# Reshaping a minibinder against a PilZ domain-containing protein

The starting design was a 71-residue minibinder that laid its β-strands against a helical surface of the target, a PilZ domain-containing protein from Eubacteriales. The structures and the effects on binding described here were all computed, not measured.

Target sequence: MDTNEEKRRIARAGYRIKGQAKYRDKFFKGEIINFSLTGFLFSSDAVIDVCEGEKLIILFQWDQEIRDMVSEITCTVIRKVKNILGLKFDVIDYDTLMYLKEKLIDITGDENKINDAFIQFIIGNKG

Starting binder: MIEVEAVLAEMKSKGGIYYFVIARYKKGDKWIPAKKYHVIKVDNEDEKLSEEEKEKLLKELKEKGIELLKQ

Predicted structure:
């Protein structure tokens, strides 16, 4: 039983975002339970028949009442454990990325650290 | 004398194209990025910078000694 690891993961994912995964023209409800500038940890309500290395699209809103703010991110599955997917961003637009950055600053309280990671991501993703 | 380079990264949005201009300086064998960046927005896809225009912009920024290392 790895209770300390689960408590640490829950504390780091104290901000949860409801969303859907689109895979092979099917939609699977779930939640983003942890995120960074480079990826999501996504928990689907039902197990998705997807393999590591395959791609899917995550659709989500930062606020359930603001439907115009639907974000889409194309991701690669880098890890799968039952209904939990470790996802790496392949295609992310500017607006979505800036919202992620703002939320990470809010959650961590460390603007300098997040700005440094952002710059590294931008240079690495385009270079 | 500090060796400086500008990096330009392109990112799409629904309202246009954003270009990030990020200065780097060389420390030993590594390039260290500045802690700040500049953003140029182009409102239309047909006004997207060509590879030639991107290279010219980067050369001009490097030659003008832009304060890309301001922080």
């Amino acid at each position: 039983m790895d209770t300390n690891e689960e408590k640490r993961r829950i504390a780091r994912a104290g901000y949860r975002i409801k969303g859907q995964a689109k895979y092979r023209d099917k939609f699977f409800k779930g939640e983003i339970i942890n995120f960074s500038l480079t990826g999501f940890l996504f928990s689907s309500d039902a197990v998705i028949d997807v393999c590591e290395g395959e791609k899917l699209i995550i659709l989500f809103q930062w606020d359930q009442e603001i439907r115009d703010m639907v974000s889409e991110i194309t991701c690669t599955v880098i890890r799968k454990v039952k209904n939990i997917l470790g996802l790496k961003f392949d295609v992310i637009d500017y607006d979505t990325l800036m919202y992620l950055k703002e939320k990470l600053i809010d959650i961590t309280g460390d603007e300098n650290k997040i700005n440094d990671a952002f710059i590294q991501f931008i240079i690495g993703n385009k270079g | 004398m500090i060796e400086v380079e500008a990096v330009l990264a392109e990112m799409k949005s629904k309202g246009g194209i954003y270009y990030f201009v990020i200065a780097r300086y060389k420390k030993g064998d590594k390039w260290i990025p500045a802690k700040k960046y500049h953003v140029i927005k182009v409102d239309n896809e047909d006004e997207k910078l060509s590879e030639e225009e991107k290279e010219k912009l980067l050369k001009e920024l490097k030659e003008k000694g832009i304060e890309l290392l301001k922080q």

On the binder's first strand, A9 touched target K126, M11 lay against target D93, Y94 and L97, and K12 made a backbone-to-backbone hydrogen bond with target Y94. On the second strand, Y18 and F20 also met Y94, while F20 and I22 covered a nonpolar helical patch formed by target F118, I119, I122 and I123. Binder P33 and Y37 bordered this patch, and binder K35 formed a salt bridge with target D116.

Each step mutated the best design so far, called the template, and was judged against it. Mutations always refer to the binder.

## Step 1: V7A

V7, on the first strand, only grazed target I123. The model predicted impaired binding for V7A, and the template was retained. The variant had no dependable pose. Valine suits a β-strand better than alanine does, so the mutation may have weakened the strand as well as withdrawing a nonpolar contact.

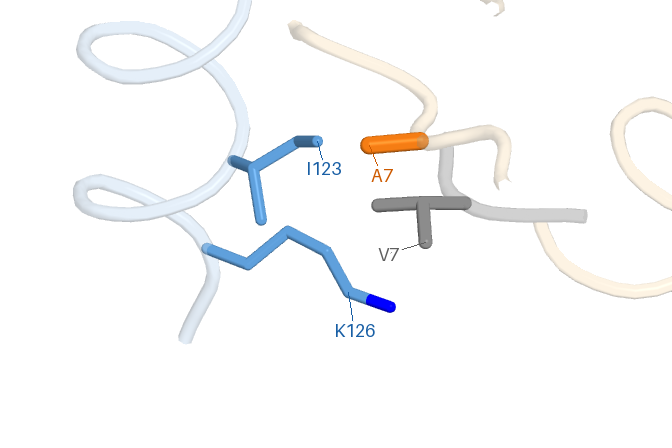
V7A near target I123 and K126, with the old side chain in gray, the new one in orange and target residues in blue. Only one of the repeated predictions is pictured each time, with dashes for its possible hydrogen bonds; the discussion ignores those that don't recur across predictions.

## Step 2: Y37R

Y37, in a loop, rested on target F118 and I119. Introducing Y37R decreased the predicted affinity, and it was discarded. The model could not place the variant reliably. A charged group was probably a poor substitute for an aromatic ring beside these hydrophobic residues.

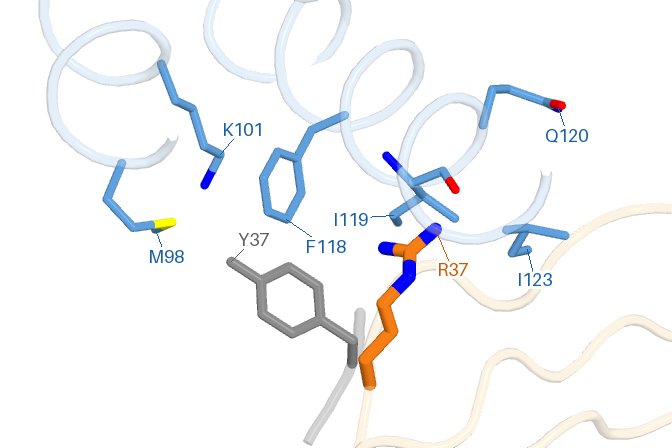
Y37R, laid onto the template's pose, with target residues including F118 and I119.

## Step 3: Y18L

Y18, on the second strand, lay against target Y94. Y18L seemed to leave the computed affinity about intact, and the template kept its tyrosine. Leucine still met Y94, suggesting that an aliphatic group could serve in this setting. Elsewhere, binder A9 and M11 reached target I122 and binder S13 hydrogen-bonded to target D95, while binder I22 lost target I119.

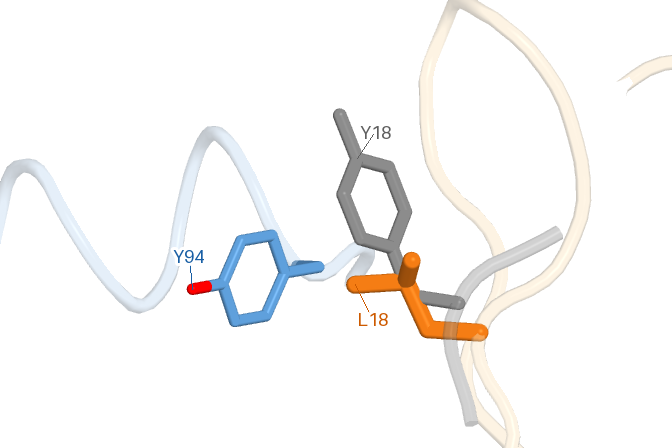
Y18L beside target Y94.

## Step 4: F20Y, I22P and K35L

On the second strand, F20 contacted target Y94, F118 and I122, and I22 contacted target I119, I122 and I123. The loop residue K35 paired with target D116. After these mutations, the binder showed a predicted loss in affinity, and none was kept. No trustworthy pose emerged. Any of them could have been responsible: tyrosine brings a hydroxyl into a largely nonpolar site, proline disrupts strand hydrogen bonding, and leucine cannot form a salt bridge.

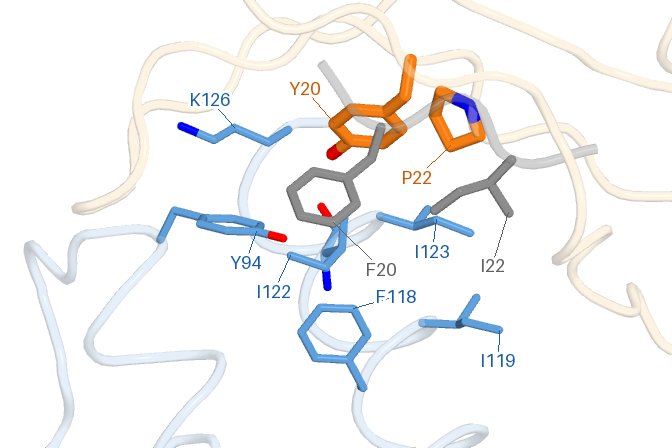
F20Y and I22P, laid onto the template's pose, with target residues including Y94, F118, I119, I122 and I123.

## Step 5: K14I, K35R and K36Q

All three lysines sat in loops. K14 brushed target D68 and D95, K35 paired with target D116, and K36 skimmed target I119. The computed verdict was a loss, so the template stood. The variant's placement was uncertain. Removing positive charge near the target's aspartates may have hurt, but the mutations were not tested separately.

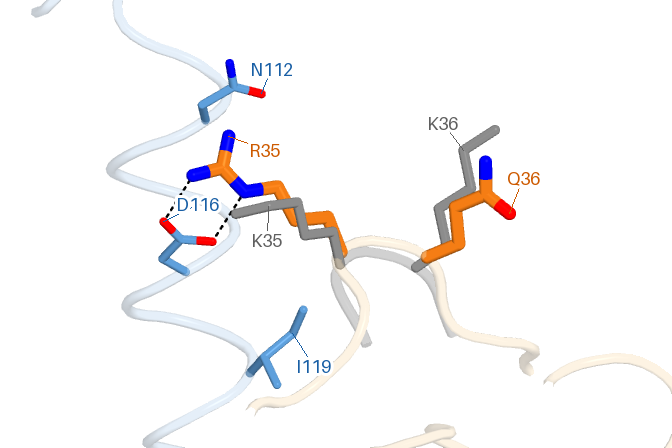
K35R and K36Q near target N112, D116 and I119.

## Step 6: E10Y

E10, on the first strand, made only glancing contact with target K126. With E10Y introduced, the predicted affinity held roughly steady, and the mutation was not adopted. The tyrosine settled against target K126 and G127, and binder A9 gained target I122. Extra packing on this loop apparently added little.

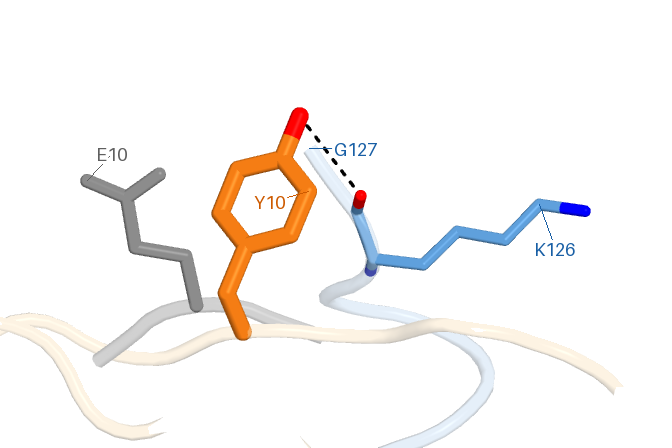
E10Y beside target K126 and G127.

## Step 7: Y18F, I22V and K36Y

Y18 touched target Y94, I22 covered target I119, I122 and I123, and K36 lay at the fringe of I119. The model indicated impaired binding for the combination, which was dropped. Without a reliable pose, the loss could not be traced to any contact or single mutation.

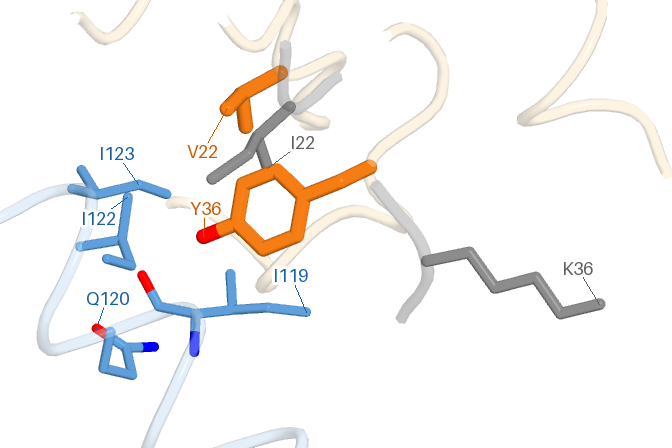
I22V and K36Y, laid onto the template's pose, near target I119, Q120, I122 and I123.

## Step 8: H38K

H38, on the fourth strand, had no lasting contact with the target. Introducing H38K left the predicted affinity essentially unchanged, and the template stayed. Binder F20 picked up target M98, but the lysine itself remained off the interface, which probably explained its lack of effect.

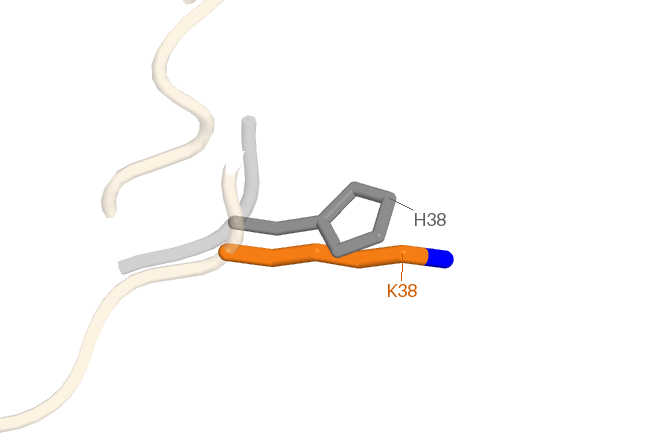
H38K, with no target residue close enough to be drawn.

## Step 9: Y18M, P33V and Y37L

Y18 met target Y94, P33 on the third strand met target I119 and I123, and Y37 met target F118 and I119. Together the mutations seemed to leave the computed affinity about level, and they were not carried forward. The replacements were all nonpolar, but the variant had no convincing pose, so this was weak evidence that the positions tolerated them.

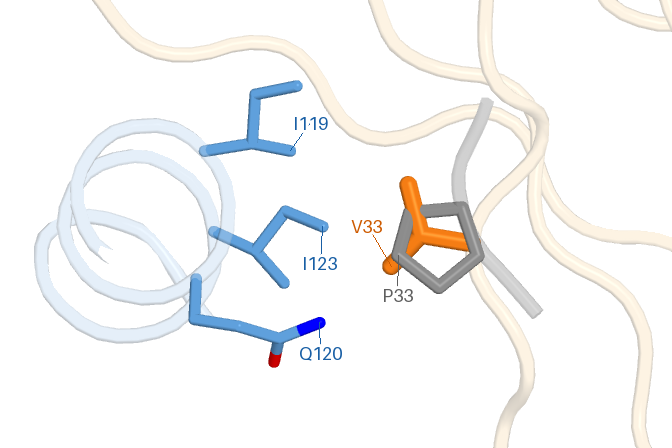
P33V near target I119, Q120 and I123.

## Step 10: A9R

A9, on the first strand, touched target K126. After A9R, the binder showed a predicted gain in affinity and became the new template. The arginine lay along target F121 and I122 and hydrogen-bonded to the backbone of F121. Binder Y37 also gained target I122, while binder I22 lost it. Arginine probably suited the site because its long stem could cover nonpolar surface while its tip reached a backbone carbonyl.

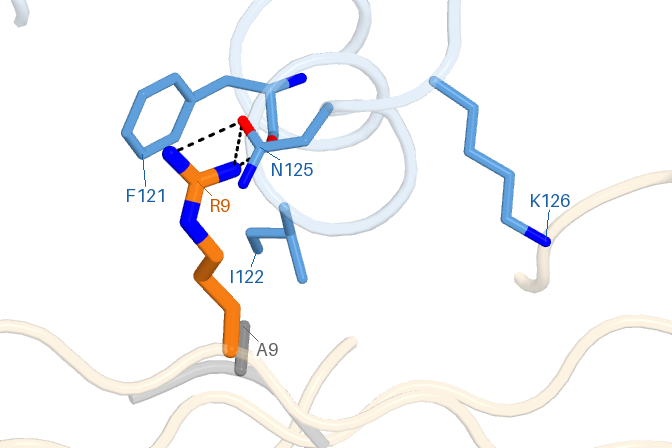
A9R with target F121, I122, N125 and K126.

## Step 11: S13G

In the new template, S13 on the first strand touched target Y94 and hydrogen-bonded to target D95. The computed verdict on S13G was a gain, and it joined the template. Glycine kept only faint contact with either residue, so the contacts did not explain the improvement. Greater backbone freedom near the adjoining loop was one possibility.

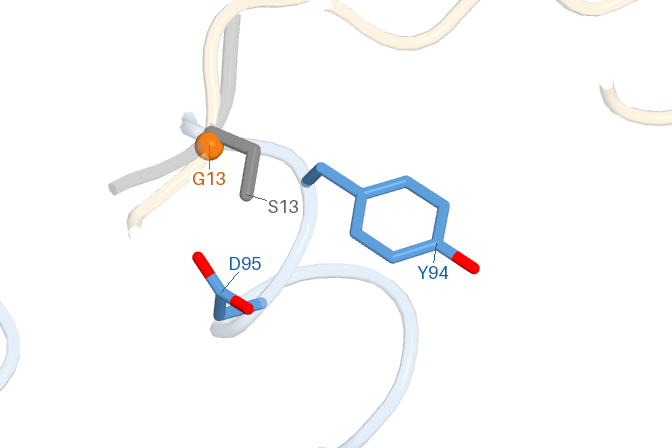
S13G beside target Y94 and D95.

## Step 12: Y18L

Y18 still rested on target Y94, now in a template containing R9 and G13. With Y18L introduced, the predicted affinity fell sharply, and tyrosine was retained. The variant could not be positioned with confidence. Since the same mutation had been neutral in step 3, its effect evidently depended on the surrounding sequence. The ring may have mattered more once the neighboring S13 no longer packed on Y94.

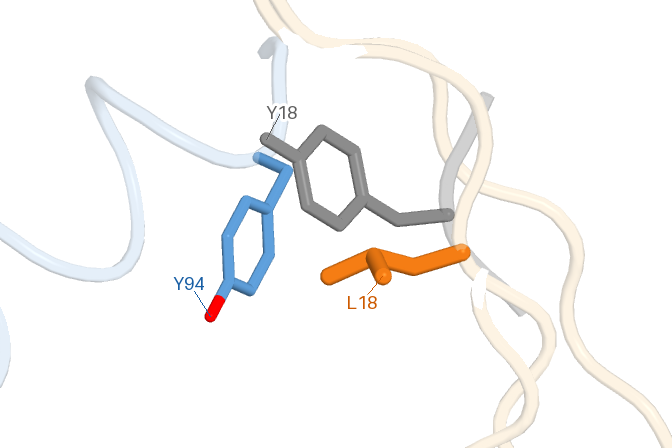
Y18L next to target Y94.

## Step 13: M11F, V39L, L61E and G65A

M11 contacted target D93, Y94 and L97, and V39 on the fourth strand grazed Y94. L61 and G65, in the binder's helix, had no steady target contact. The model predicted improved binding, and all four mutations entered the template.

F11 kept Y94 and L97 and exchanged D93 for target F121, while L39, E61 and A65 engaged the target no more than their predecessors. Binder R9 and R24 gained hydrogen bonds to the backbones of target I122 and I123, respectively. Packing was lost between binder V7 and target I123, binder R9 and target F121, and binder I22 and target I119. A ring among aromatic neighbors was a plausible benefit, as was alanine's preference for helices, but neither was isolated.

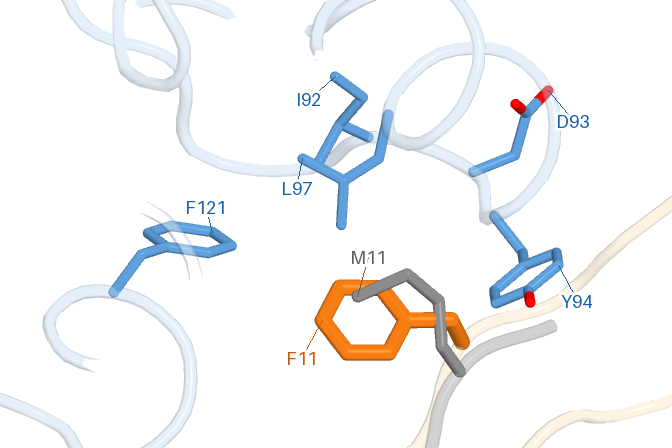
M11F among target I92, D93, Y94, L97 and F121.

## Step 14: I22V, R24L and A34L

On the second strand, I22 contacted target I122 and I123, and R24 hydrogen-bonded to the backbone of I123. A34, in a loop, had no regular partner. Introducing these mutations increased the predicted affinity, and the variant became the template.

V22 touched target I119 as well as I122 and I123, L24 lay against target I123 and K126, and L34 brushed I119. Binder V7 gained target I123 and K126, and binder F11 gained target I122. Broader nonpolar coverage may have outweighed the lost hydrogen bond. The credit belonged to the set, especially as I22V had also appeared in the unfavorable combination of step 7.

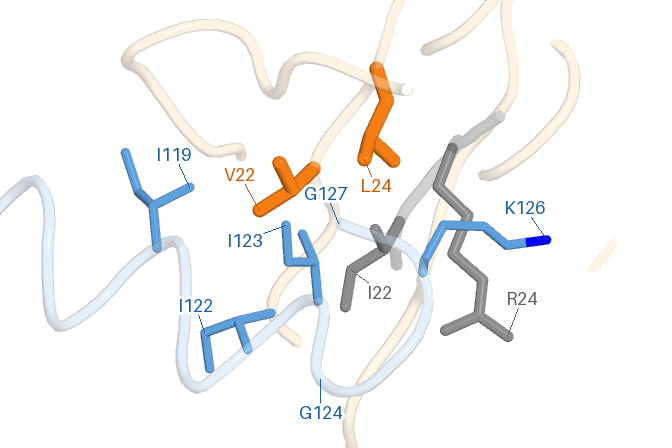
I22V and R24L with target residues including I119, I122, I123 and K126.

## Step 15: R9N

R9 hydrogen-bonded to the backbone of target F121 and lay on target I122. R9N seemed to diminish the computed affinity, so arginine stayed.

The asparagine hydrogen-bonded to the backbones of target I122, I123 and N125 and touched N125 and K126. Binder E10 formed a backbone hydrogen bond with target G127, and binder F11 reached target K126 and G127. Meanwhile, binder V7 lost target K126, binder K14 lost target M69, and binder V22 lost target I119. The new hydrogen bonds apparently did not compensate for the lost packing, including that of arginine's stem on I122.

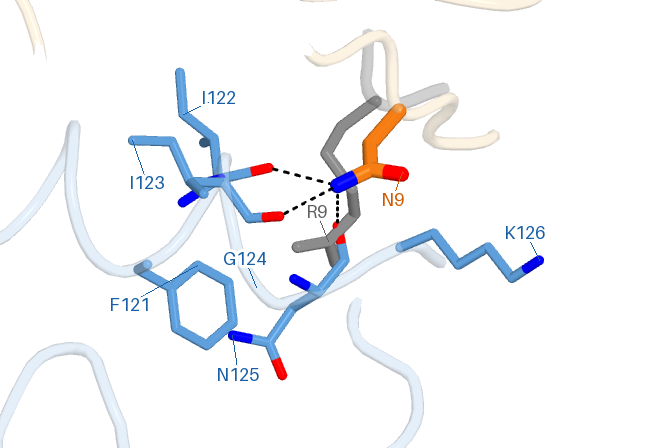
R9N with target residues including F121, I122, I123, N125 and K126.

## Step 16: Y18L, L24D and K36R

Y18 rested on target Y94, L24 covered target I123 and K126, and K36 skimmed target I119. After these mutations, the binder showed a large predicted loss in affinity, and the template was kept. No reliable pose was found. A carboxylate beside I123 may have been unfavorable, but Y18L alone had been very costly in step 12 and might have accounted for the result.

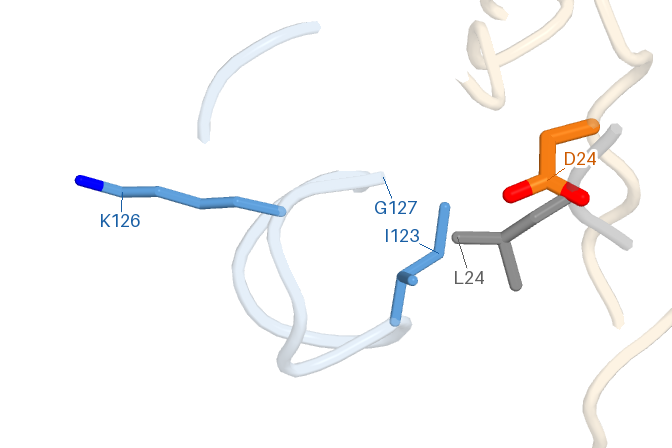
L24D near target I123, K126 and G127.

## The final design

The best design was the template from step 14, carrying A9R, M11F, S13G, I22V, R24L, A34L, V39L, L61E and G65A. It was predicted to bind far better than the starting design, and its interface was modelled with confidence.

Final binder: MIEVEAVLREFKGKGGIYYFVVALYKKGDKWIPLKKYHLIKVDNEDEKLSEEEKEKLLKEEKEKAIELLKQ

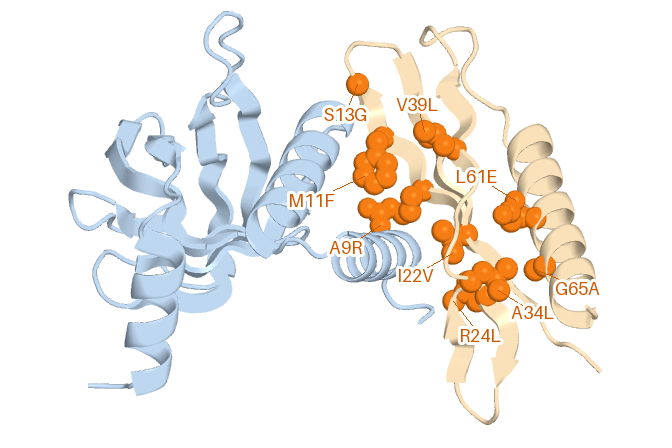
The final complex, with the target in pale blue, the binder in pale orange and side chains that differ from the start as orange spheres.

## What the target wants from a binder

The predictions favored a continuous nonpolar face against the target's helices. Aromatic rings at binder positions 11, 18 and 20 surrounded target Y94, with F11 extending to target L97, F121 and I122, and F20 and Y37 covering target F118. Compact nonpolar side chains at binder positions 7, 22, 24 and 33 covered target I123 and its neighbors.

Polar contacts framed this face. Arginine was preferred to alanine or asparagine at binder position 9, where it reached the backbone of target F121. The binder's backbone bonded to target Y94 at K12 and to target D95 at K14, and binder K35 paired with target D116. Glycine was preferred to serine at position 13.

The predictions argued against shrinking binder V7, putting arginine at position 37, or replacing Y18 with leucine once R9 and G13 were present. Proline at 22 and aspartate at 24 were also suspect, although each was tested only in combination. Added contacts with the target's loop around K126 and G127 did not in themselves bring a predicted gain.